# An antibody Fv against a phosphatase-like domain

A glycine, directly after a proline, offered little but bare backbone in a site otherwise rich in charged side chains. It belonged to the target, a beta-lactamase hydrolase-like protein phosphatase-like domain-containing protein from Nitrosomonadaceae.

Target sequence: MPMKPLTRLDANFSASPQIDAEDLPDIKAAGFRSVICNRPDSEDGGTHADHHLLEEAAKKLGLEFAYLPIVPGQINATNIASFKTIVANLPAPTVGYCRLGIRSKTLYERSR

Starting Fv: VH: QVQLQESGPGLVKPSETLSLTCTVSGFLVDKYNWHWVRQAPGKGLEWLGVIYVGGRTYYNTPFTSRLTISVDTSKNQFSLKLSSVTAADTAVYYCARLAEDGDHHWGQGTLVTVSS VL: EIVLTQSPDFQSVTPKEKVTITCRASQSVDILLHWYQQKPDQSPKLLIKHASTLESGIPSRFSGSGSGTDFTLTINSLEAEDAATYYCQQNFDWPVTFGQGTKLEIK

This is the structural model for those sequences.
């Protein structure tokens, strides 16, 4: 399966819709060094891959992984600041993901 | 297949509390986010608030002091209470699922009239 | 709070004509803009999700376009049953907001 389309925001950050473990080798091969999950595990009754599963798969590939869950519609100054701090401590370039990639994109745009 | 059905009194006296219940079929109420929307007669749609999985709520600014949304998992329902109502709160009230991915479902709506 | 402004507020149209309704957001909502149809005494019915994705079961004469702040709903060949009020809605940021509505009537 081809890698999901990423939205490149700059040299250091790209946003993605929901990632599955099978996407991570392609993400690594594309030169990314880290991943941040912005989607709560409980969202939509937990029908998507839990962040722990992706974290384990990322670590096996040498990708660093962070979890900062953001519920829809609730991007605020507090979680923008948390996002900025976390991403600053991740090796660049980073892929951020949520359901559609839009929360991760917005967090990055507002944290610059 | 998700189905939503509003229930509650159709007439509420001014200064009292409007109380409505939404019965959810096809999904467990504590696994999804649920919304309330209303529409005054002849007017547009007005979003009231949401209850998230886990019980956290977010209310539209005009309602923050008067609105409570809650979940009752034993009955698979979520509820709206709006205190200190006036005639301006007369509307059709809808419960809804307004998921980010476009999985939207609406109840059929219930008219609540605020009158002496 | 993101304000959605629709145009026109009202339009009287002849069957089989093309109808265009616009929605402008006060700030970017990315593609998280949806279109609803509402007939009297009915719940809103989703037509278009994510600016341009046609909801299952909706006739192909309906289409949507745009991203960011400027969005358009198009009905390519109006039918009599399309007489209704149309709303745009964003769920990019809370509060969720709706446009003021566009009422279409048949001439």
């Amino acid at each position: 399966m081809p890698m999901k389309p990423l939205t490149r925001l700059d040299a250091n950050f790209s946003a993605s819709p929901q990632i599955d473990a099978e996407d991570l080798p392609d993400i690594k091969a594309a030169g990314f060094r880290s991943v941040i999950c912005n989607r709560p595990d409980s969202e939509d009754g937990g029908t998507h891959a839990d962040h722990h599963l992706l974290e384990e798969a990322a670590k096996k590939l040498g990708l660093e992984f962070a979890y900062l869950p953001i519920v829809p519609g609730q991007i605020n100054a507090t979680n923008i600041a948390s996002f900025k701090t976390i991403v600053a401590n991740l090796p660049a370039p980073t892929v951020g993901y949520c359901r559609l990639g839009i929360r991760s994109k917005t967090l990055y745009e507002r944290s610059r | 297949q998700v189905q939503l059905q509003e229930s509650g009194p159709g007439l509420v006296k001014p200064s009292e509390t409007l109380s409505l219940t939404c019965t959810v079929s096809g999904f467990l109420v504590d696994k999804y986010n649920w919304h309330w929307v209303r529409q005054a007669p002849g007017k547009g749609l007005e979003w009231l608030g949401v209850i998230y999985v886990g019980g956290r709520t977010y209310y539209n600014t005009p309602f923050t002091s008067r609105l409570t949304i809650s979940v009752d998992t034993s009955k698979n329902q979520f509820s709206l209470k709006l205190s200190s109502v006036t005639a301006a709160d007369t509307a059709v009230y809808y419960c809804a699922r307004l998921a980010e991915d476009g999985d939207h479902h609406w109840g059929q709506g219930t008219l609540v009239t605020v009158s002496s | 709070e993101i304000v959605l402004t629709q145009s026109p507020d009202f339009q009287s149209v002849t069957p089989k004509e093309k109808v265009t309704i616009t929605c402008r957001a006060s700030q970017s909502v990315d593609i998280l803009l949806h279109w609803y149809q509402q007939k009297p005494d009915q719940s809103p019915k989703l037509l278009i999700k994510h600016a341009s994705t046609l909801e299952s079961g909706i006739p192909s004469r309906f289409s949507g376009s745009g991203s960011g702040t400027d969005f358009t709903l198009t009905i390519n060949s109006l039918e009599a049953e399309d007489a209704a009020t149309y709303y745009c809605q964003q769920n990019f940021d809370w509060p969720v907001t709706f446009g003021q509505g566009t009422k279409l009537e048949i001439k």

All structures and binding effects came from computed models of the complex, and none was measured. Numbering runs sequentially along each chain, without an antibody numbering scheme.

That glycine, target G73, initially met light-chain W94. The heavy chain faced target E43, D44, R99 and R103, while the light chain covered the helical residues I102, K105 and T106. Each round made replacements in the template, meaning the best design so far.

## The heavy chain and the charged patch

Round 1 introduced heavy-chain R56Y/E100D, and predicted affinity fell far below the template's. Heavy-chain R56 had only grazed target Q74, whereas E100 had formed a salt bridge with target R103. The variant could not be placed reliably. Aspartate keeps the charge but has less reach, which may have mattered, although neither replacement was tested alone.

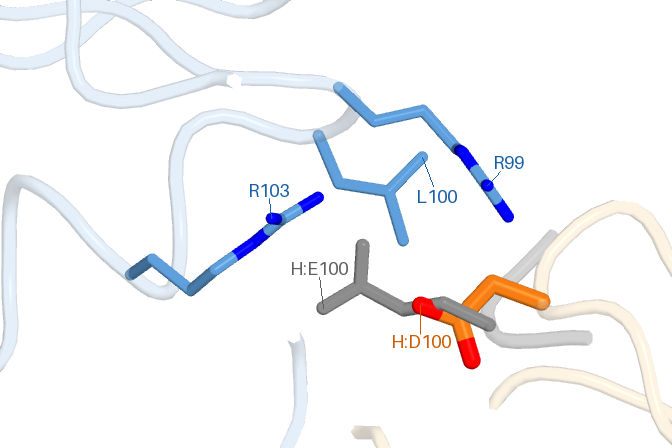
Heavy-chain E100D overlaid on the template's pose near target R99, L100 and R103, with the old side chain gray, the new one orange and target residues blue. Dashes in these pictures mark polar contacts in a single prediction; the text follows the consensus of the predictions, so the two can differ.

In round 2, the Fv carrying heavy-chain D101R greatly underperformed the template in modelled binding. The aspartate had packed against target R99 and paired with its charge, despite lying near the acidic target D44. No dependable pose emerged. Arginine might have suited D44, but its bulk and its repulsion from R99 plausibly outweighed that.

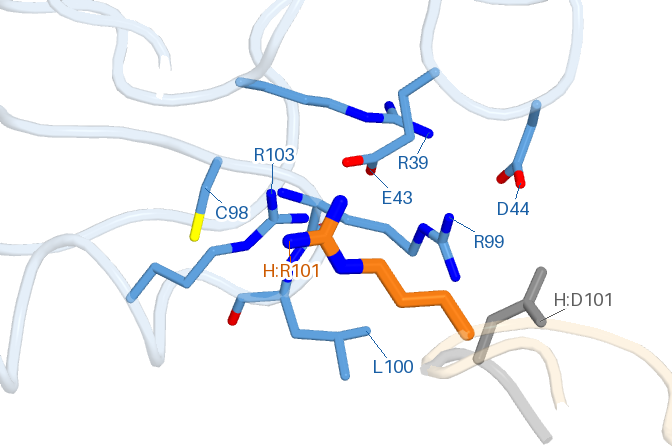
Heavy-chain D101R overlaid on the template's pose, with target E43, D44, R99 and R103.

Following heavy-chain D101Y/light-chain W94S in round 3, predicted binding was sharply reduced. The aspartate's salt bridge to target R99 became impossible, and serine lacked the broad ring that had rested on target P72 and G73. With the complex too uncertain to inspect, either loss could have been responsible.

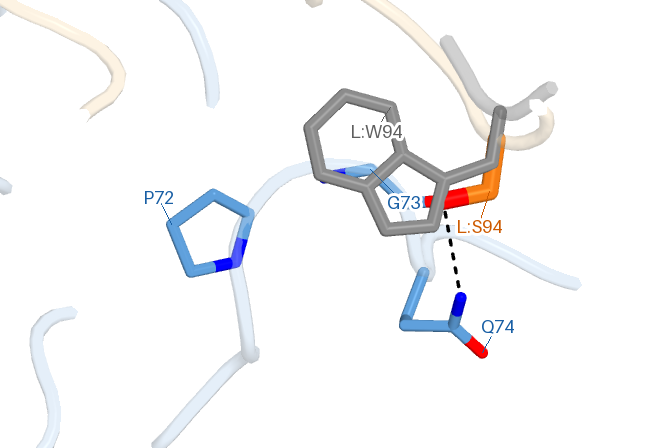
Light-chain W94S beside target P72, G73 and Q74.

Heavy-chain K31I, in round 4, was predicted to be strongly affinity-reducing. The lysine had lain against target G45 and shared a backbone-to-backbone hydrogen bond with it. Isoleucine could in principle make the same bond, and the variant had no trustworthy pose, so the contacts left this result unexplained.

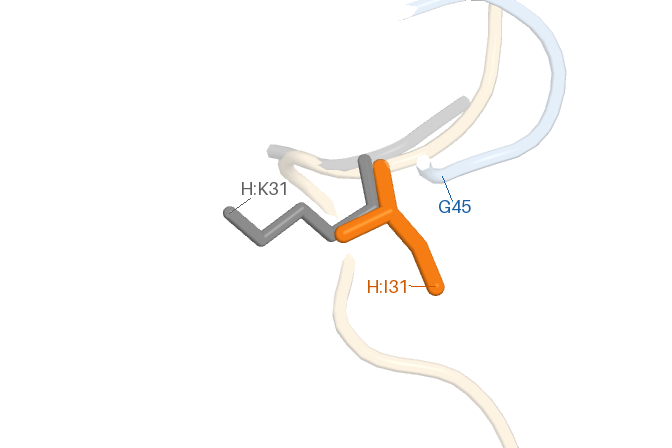
Heavy-chain K31I superimposed on the template's pose beside target G45.

Round 5 combined heavy-chain E100P/light-chain L32P, and computed affinity diminished greatly. The glutamate had paired with target R103 and the leucine had leaned on target I102, but their successors could not be positioned with confidence. Proline restricts the backbone and lacks an amide hydrogen, so loop distortion may have compounded the lost charge.

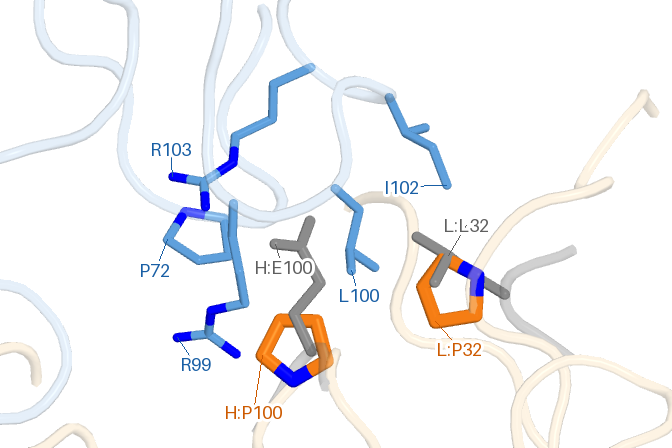
Heavy-chain E100P/light-chain L32P laid onto the template's pose near target L100, I102 and R103.

The round 6 Fv, carrying heavy-chain E100R/light-chain L32Y, fell far short of the template in predicted binding. Its placement was unresolved. In the old geometry, arginine would have faced target R103 with a like charge, and tyrosine might have crowded target I102. The two effects could not be separated.

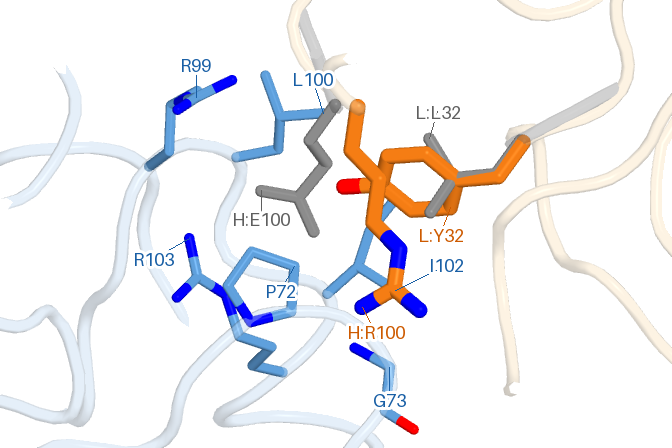
Heavy-chain E100R/light-chain L32Y laid onto the template's pose near target R99, I102 and R103.

After heavy-chain Y32T/D101S in round 7, modelled binding was reduced. Threonine only brushed target D44, where tyrosine had packed, and serine kept a faint contact with target R99 in place of the salt bridge. Heavy-chain Y52 also lost its packing against target Q74. The smaller side chains apparently loosened this patch, and the starting design remained the template.

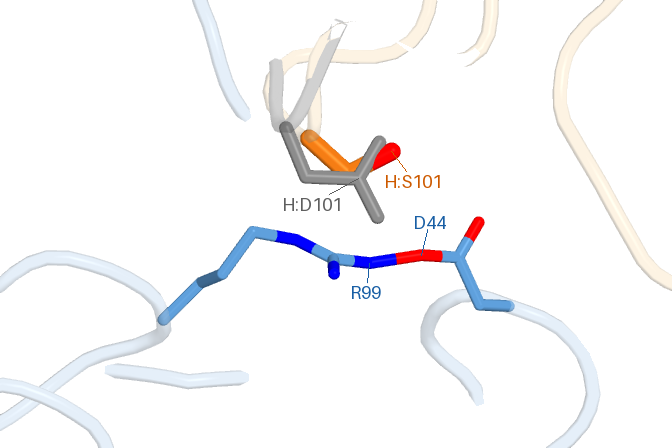
Heavy-chain D101S with target D44 and R99.

## CDR-L3 and the proline-glycine loop

Light-chain D93L/W94N, in round 8, was predicted to be affinity-enhancing. Asparagine kept the backbone hydrogen bond and packing with target G73 but gave up tryptophan's contacts with target P72. Leucine, like the aspartate before it, skimmed G73, and it also just reached target I75. Heavy-chain Y52 stopped packing against target Q74.

A nonpolar neighbour may have suited I75 better than an acid, though neither replacement could be credited alone. Both were carried forward into the new template.

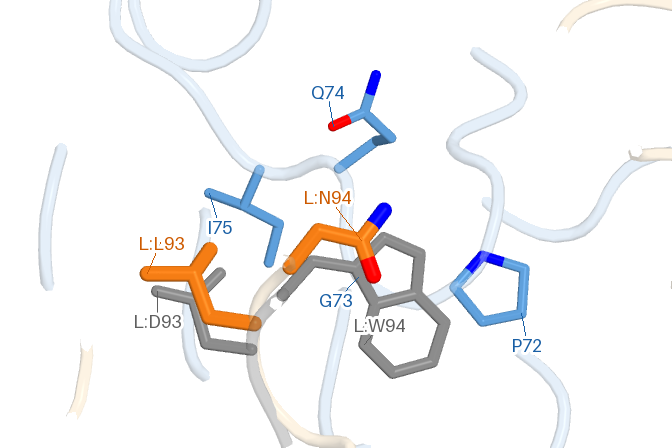
Light-chain D93L/W94N beside target P72, G73, Q74 and I75.

Round 9 made light-chain L93K, and predicted affinity dropped far below the new template's. The leucine had made only light contact with target G73 and I75, yet the lysine variant gave no reliable complex. One reading, consistent with the earlier aspartate, was that charge fitted poorly beside I75.

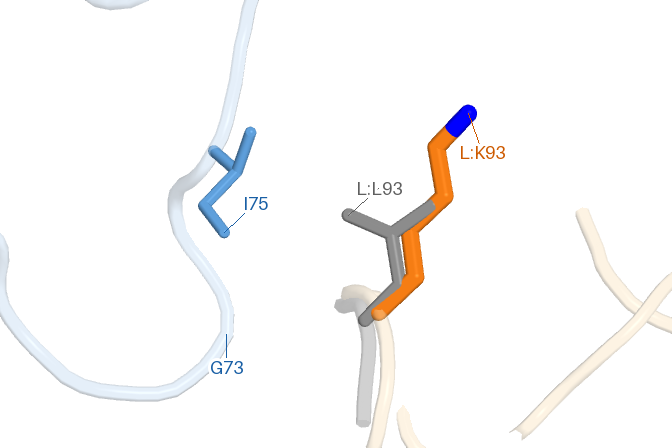
Light-chain L93K overlaid on the template's pose near target G73 and I75.

In round 10, the Fv with light-chain F92Y/N94L substantially underperformed the template in computed binding. Phenylalanine had packed against target I102 and T106, and asparagine had held target G73. No credible arrangement was found for the variant. The added hydroxyl at 92 or the branched, nonpolar side chain at 94 may have been hard to accommodate.

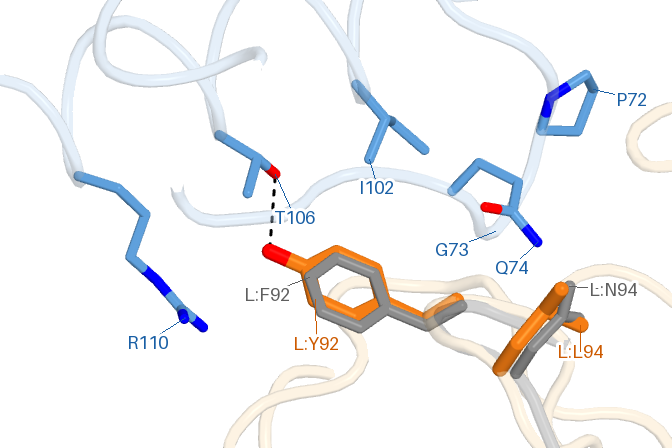
Light-chain F92Y/N94L with target G73, I102, T106 and R110.

Following heavy-chain E100D/light-chain N94W in round 11, expected binding was greatly reduced. In this template the glutamate both bridged to target R103 and lay against target L100, while the asparagine bonded to target G73. The variant's geometry was uncertain. Because tryptophan had been tolerated in the starting design, and E100D had also featured in round 1, suspicion fell on the shorter acid, without proof.

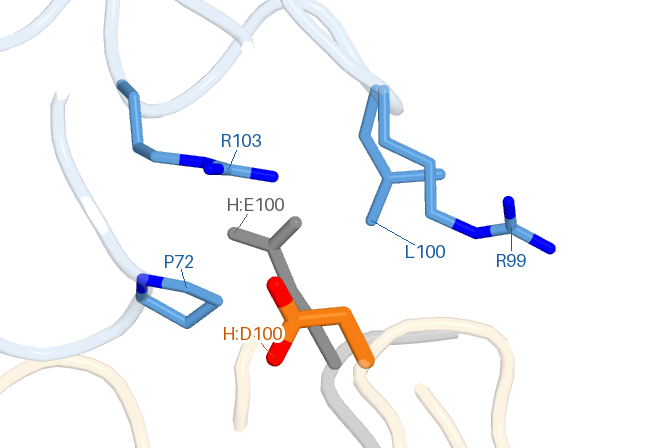
Heavy-chain E100D superimposed on the template's pose near target R99, L100 and R103.

## The light chain and the helical face

Round 12 introduced light-chain D30L/L32I, and modelled affinity diminished steeply. Both original residues had rested on target I102, and the aspartate had also formed a salt bridge with target K105. Leucine could not supply that charge, and isoleucine branches closer to the backbone than the leucine it replaced. Either might explain the drop, but there was no dependable pose to check.

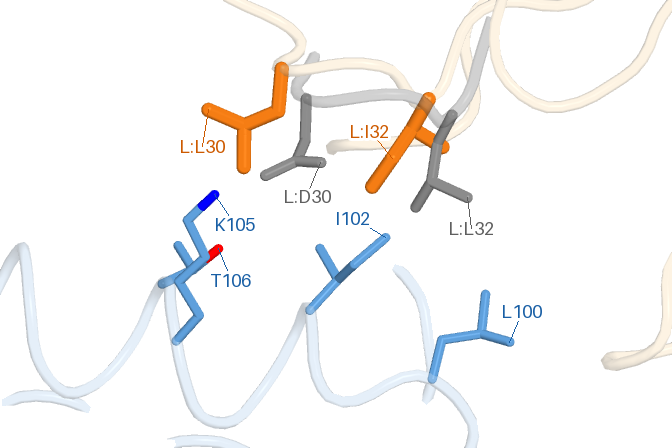
Light-chain D30L/L32I overlaid on the template's pose near target I102, K105 and T106.

The round 13 Fv, carrying light-chain F92R/L93F, trailed the template by a wide margin in predicted binding. Its contacts could not be assigned. Arginine would have put a charge where a ring had met target I102 and T106, not far from target R110. Phenylalanine at 93 may also have been too bulky beside target G73 and I75.

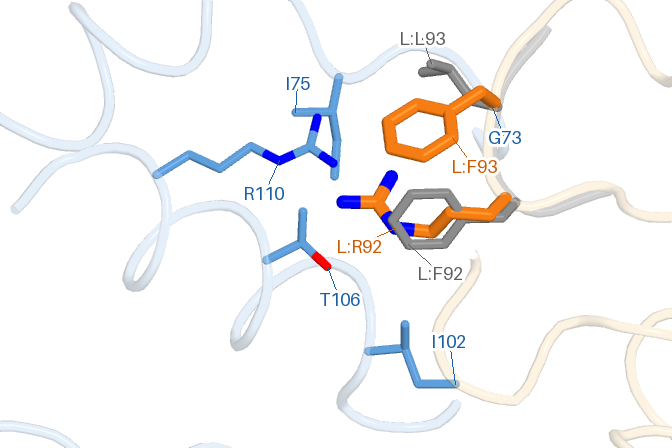
Light-chain F92R/L93F laid onto the template's pose near target I75, I102, T106 and R110.

After light-chain F92L in round 14, predicted binding was greatly enhanced. Leucine only grazed target G73, I102 and T106, whereas the ring had packed against the latter two. The gains appeared elsewhere: light-chain Q27 formed a hydrogen bond with target R110, and light-chain L93 now packed against target I75.

The smaller side chain probably let its neighbours settle closer, a reminder that a replacement can help while making less contact itself. F92L joined the template.

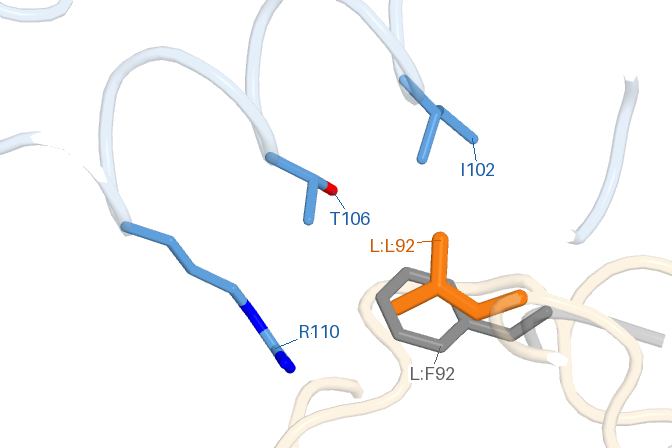
Light-chain F92L with target I102, T106 and R110.

## Contacts across both chains

Light-chain L32V/N94H, in round 15, was computed to be strongly affinity-reducing. Locally little changed, since valine still met target I102 and histidine kept the backbone bond and packing with target G73.

The heavy chain, however, lost the hydrogen bond from Y52 to target P72, the salt bridge from R97 to target D44, and the packing of E100 against target L100. Heavy-chain R97 also came close to the like-charged target R99. One or both replacements may have shifted the whole Fv.

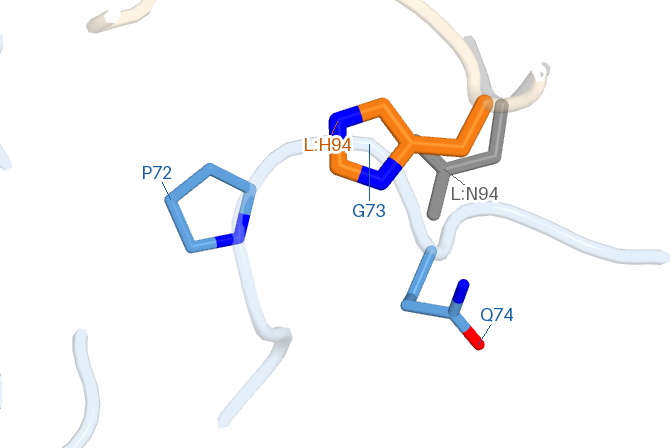
Light-chain N94H beside target P72, G73 and Q74.

Round 16 made heavy-chain E100W, and predicted affinity fell far below the template's. Glutamate had paired with target R103 and packed against target L100, while sitting near the like-charged target E43. The tryptophan variant could not be placed convincingly. Any relief from that repulsion was apparently outweighed by the lost salt bridge, the added bulk or both.

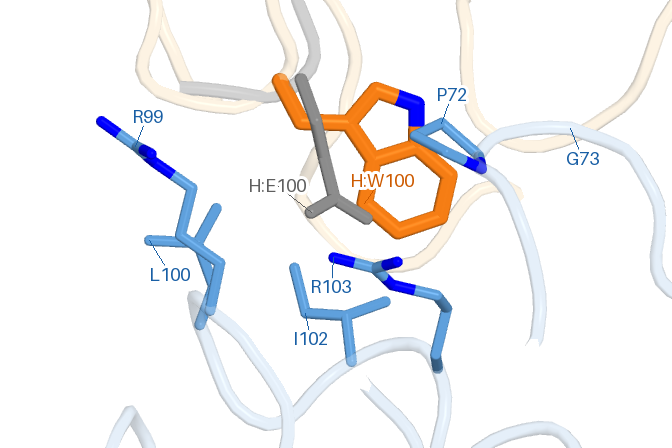
Heavy-chain E100W with target R99, L100, I102 and R103.

## The whole interface

The best design overall carried light-chain F92L/D93L/W94N with an unchanged heavy chain. Its interface was modelled with confidence, and its predicted binding was far better than the starting design's.

Final Fv: VH: QVQLQESGPGLVKPSETLSLTCTVSGFLVDKYNWHWVRQAPGKGLEWLGVIYVGGRTYYNTPFTSRLTISVDTSKNQFSLKLSSVTAADTAVYYCARLAEDGDHHWGQGTLVTVSS VL: EIVLTQSPDFQSVTPKEKVTITCRASQSVDILLHWYQQKPDQSPKLLIKHASTLESGIPSRFSGSGSGTDFTLTINSLEAEDAATYYCQQNLLNPVTFGQGTKLEIK

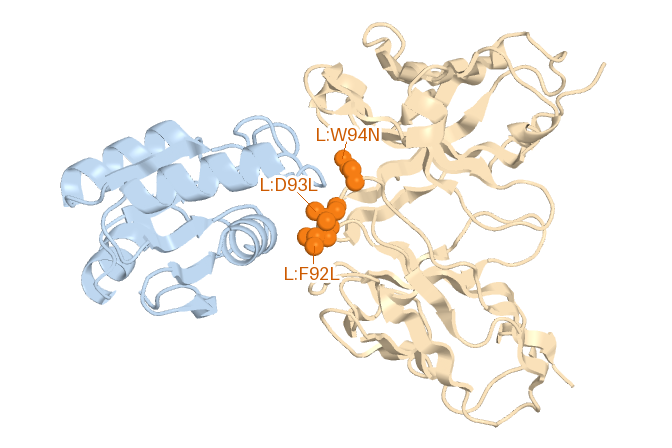
The whole final complex, with the target pale blue, the binder pale orange and the side chains of light-chain F92L/D93L/W94N as orange spheres.

At the charged patch, the predictions favored keeping the heavy chain's original residues: E100 paired with target R103, R97 and Y32 against target D44, and K31 bonded through its backbone to target G45. Heavy-chain D101 was also best left alone, although its salt bridge to target R99 was absent from the final model, leaving its role uncertain.

Around the proline-glycine loop, they favored light-chain N94 on the backbone of target G73 together with a nonpolar L93 against target I75. Heavy-chain Y52 and R56 both packed against target V71 and made hydrogen bonds to target P72 and Q74, respectively. On the helical face, the preferred light chain offered an acidic D30 to target K105, a polar Q27 to target R110, and aliphatic I31 and L32 to target I102, with leucine in place of a ring at 92.

Single replacements argued against isoleucine at heavy-chain 31, tryptophan at heavy-chain 100, and positive charge at heavy-chain 101 or light-chain 93. Paired replacements suggested, less firmly, avoiding a shorter acid at heavy-chain 100 or a different shape at light-chain 32. Overall, the predictions favored preserved charge pairs around a compact, uncharged CDR-L3 tip.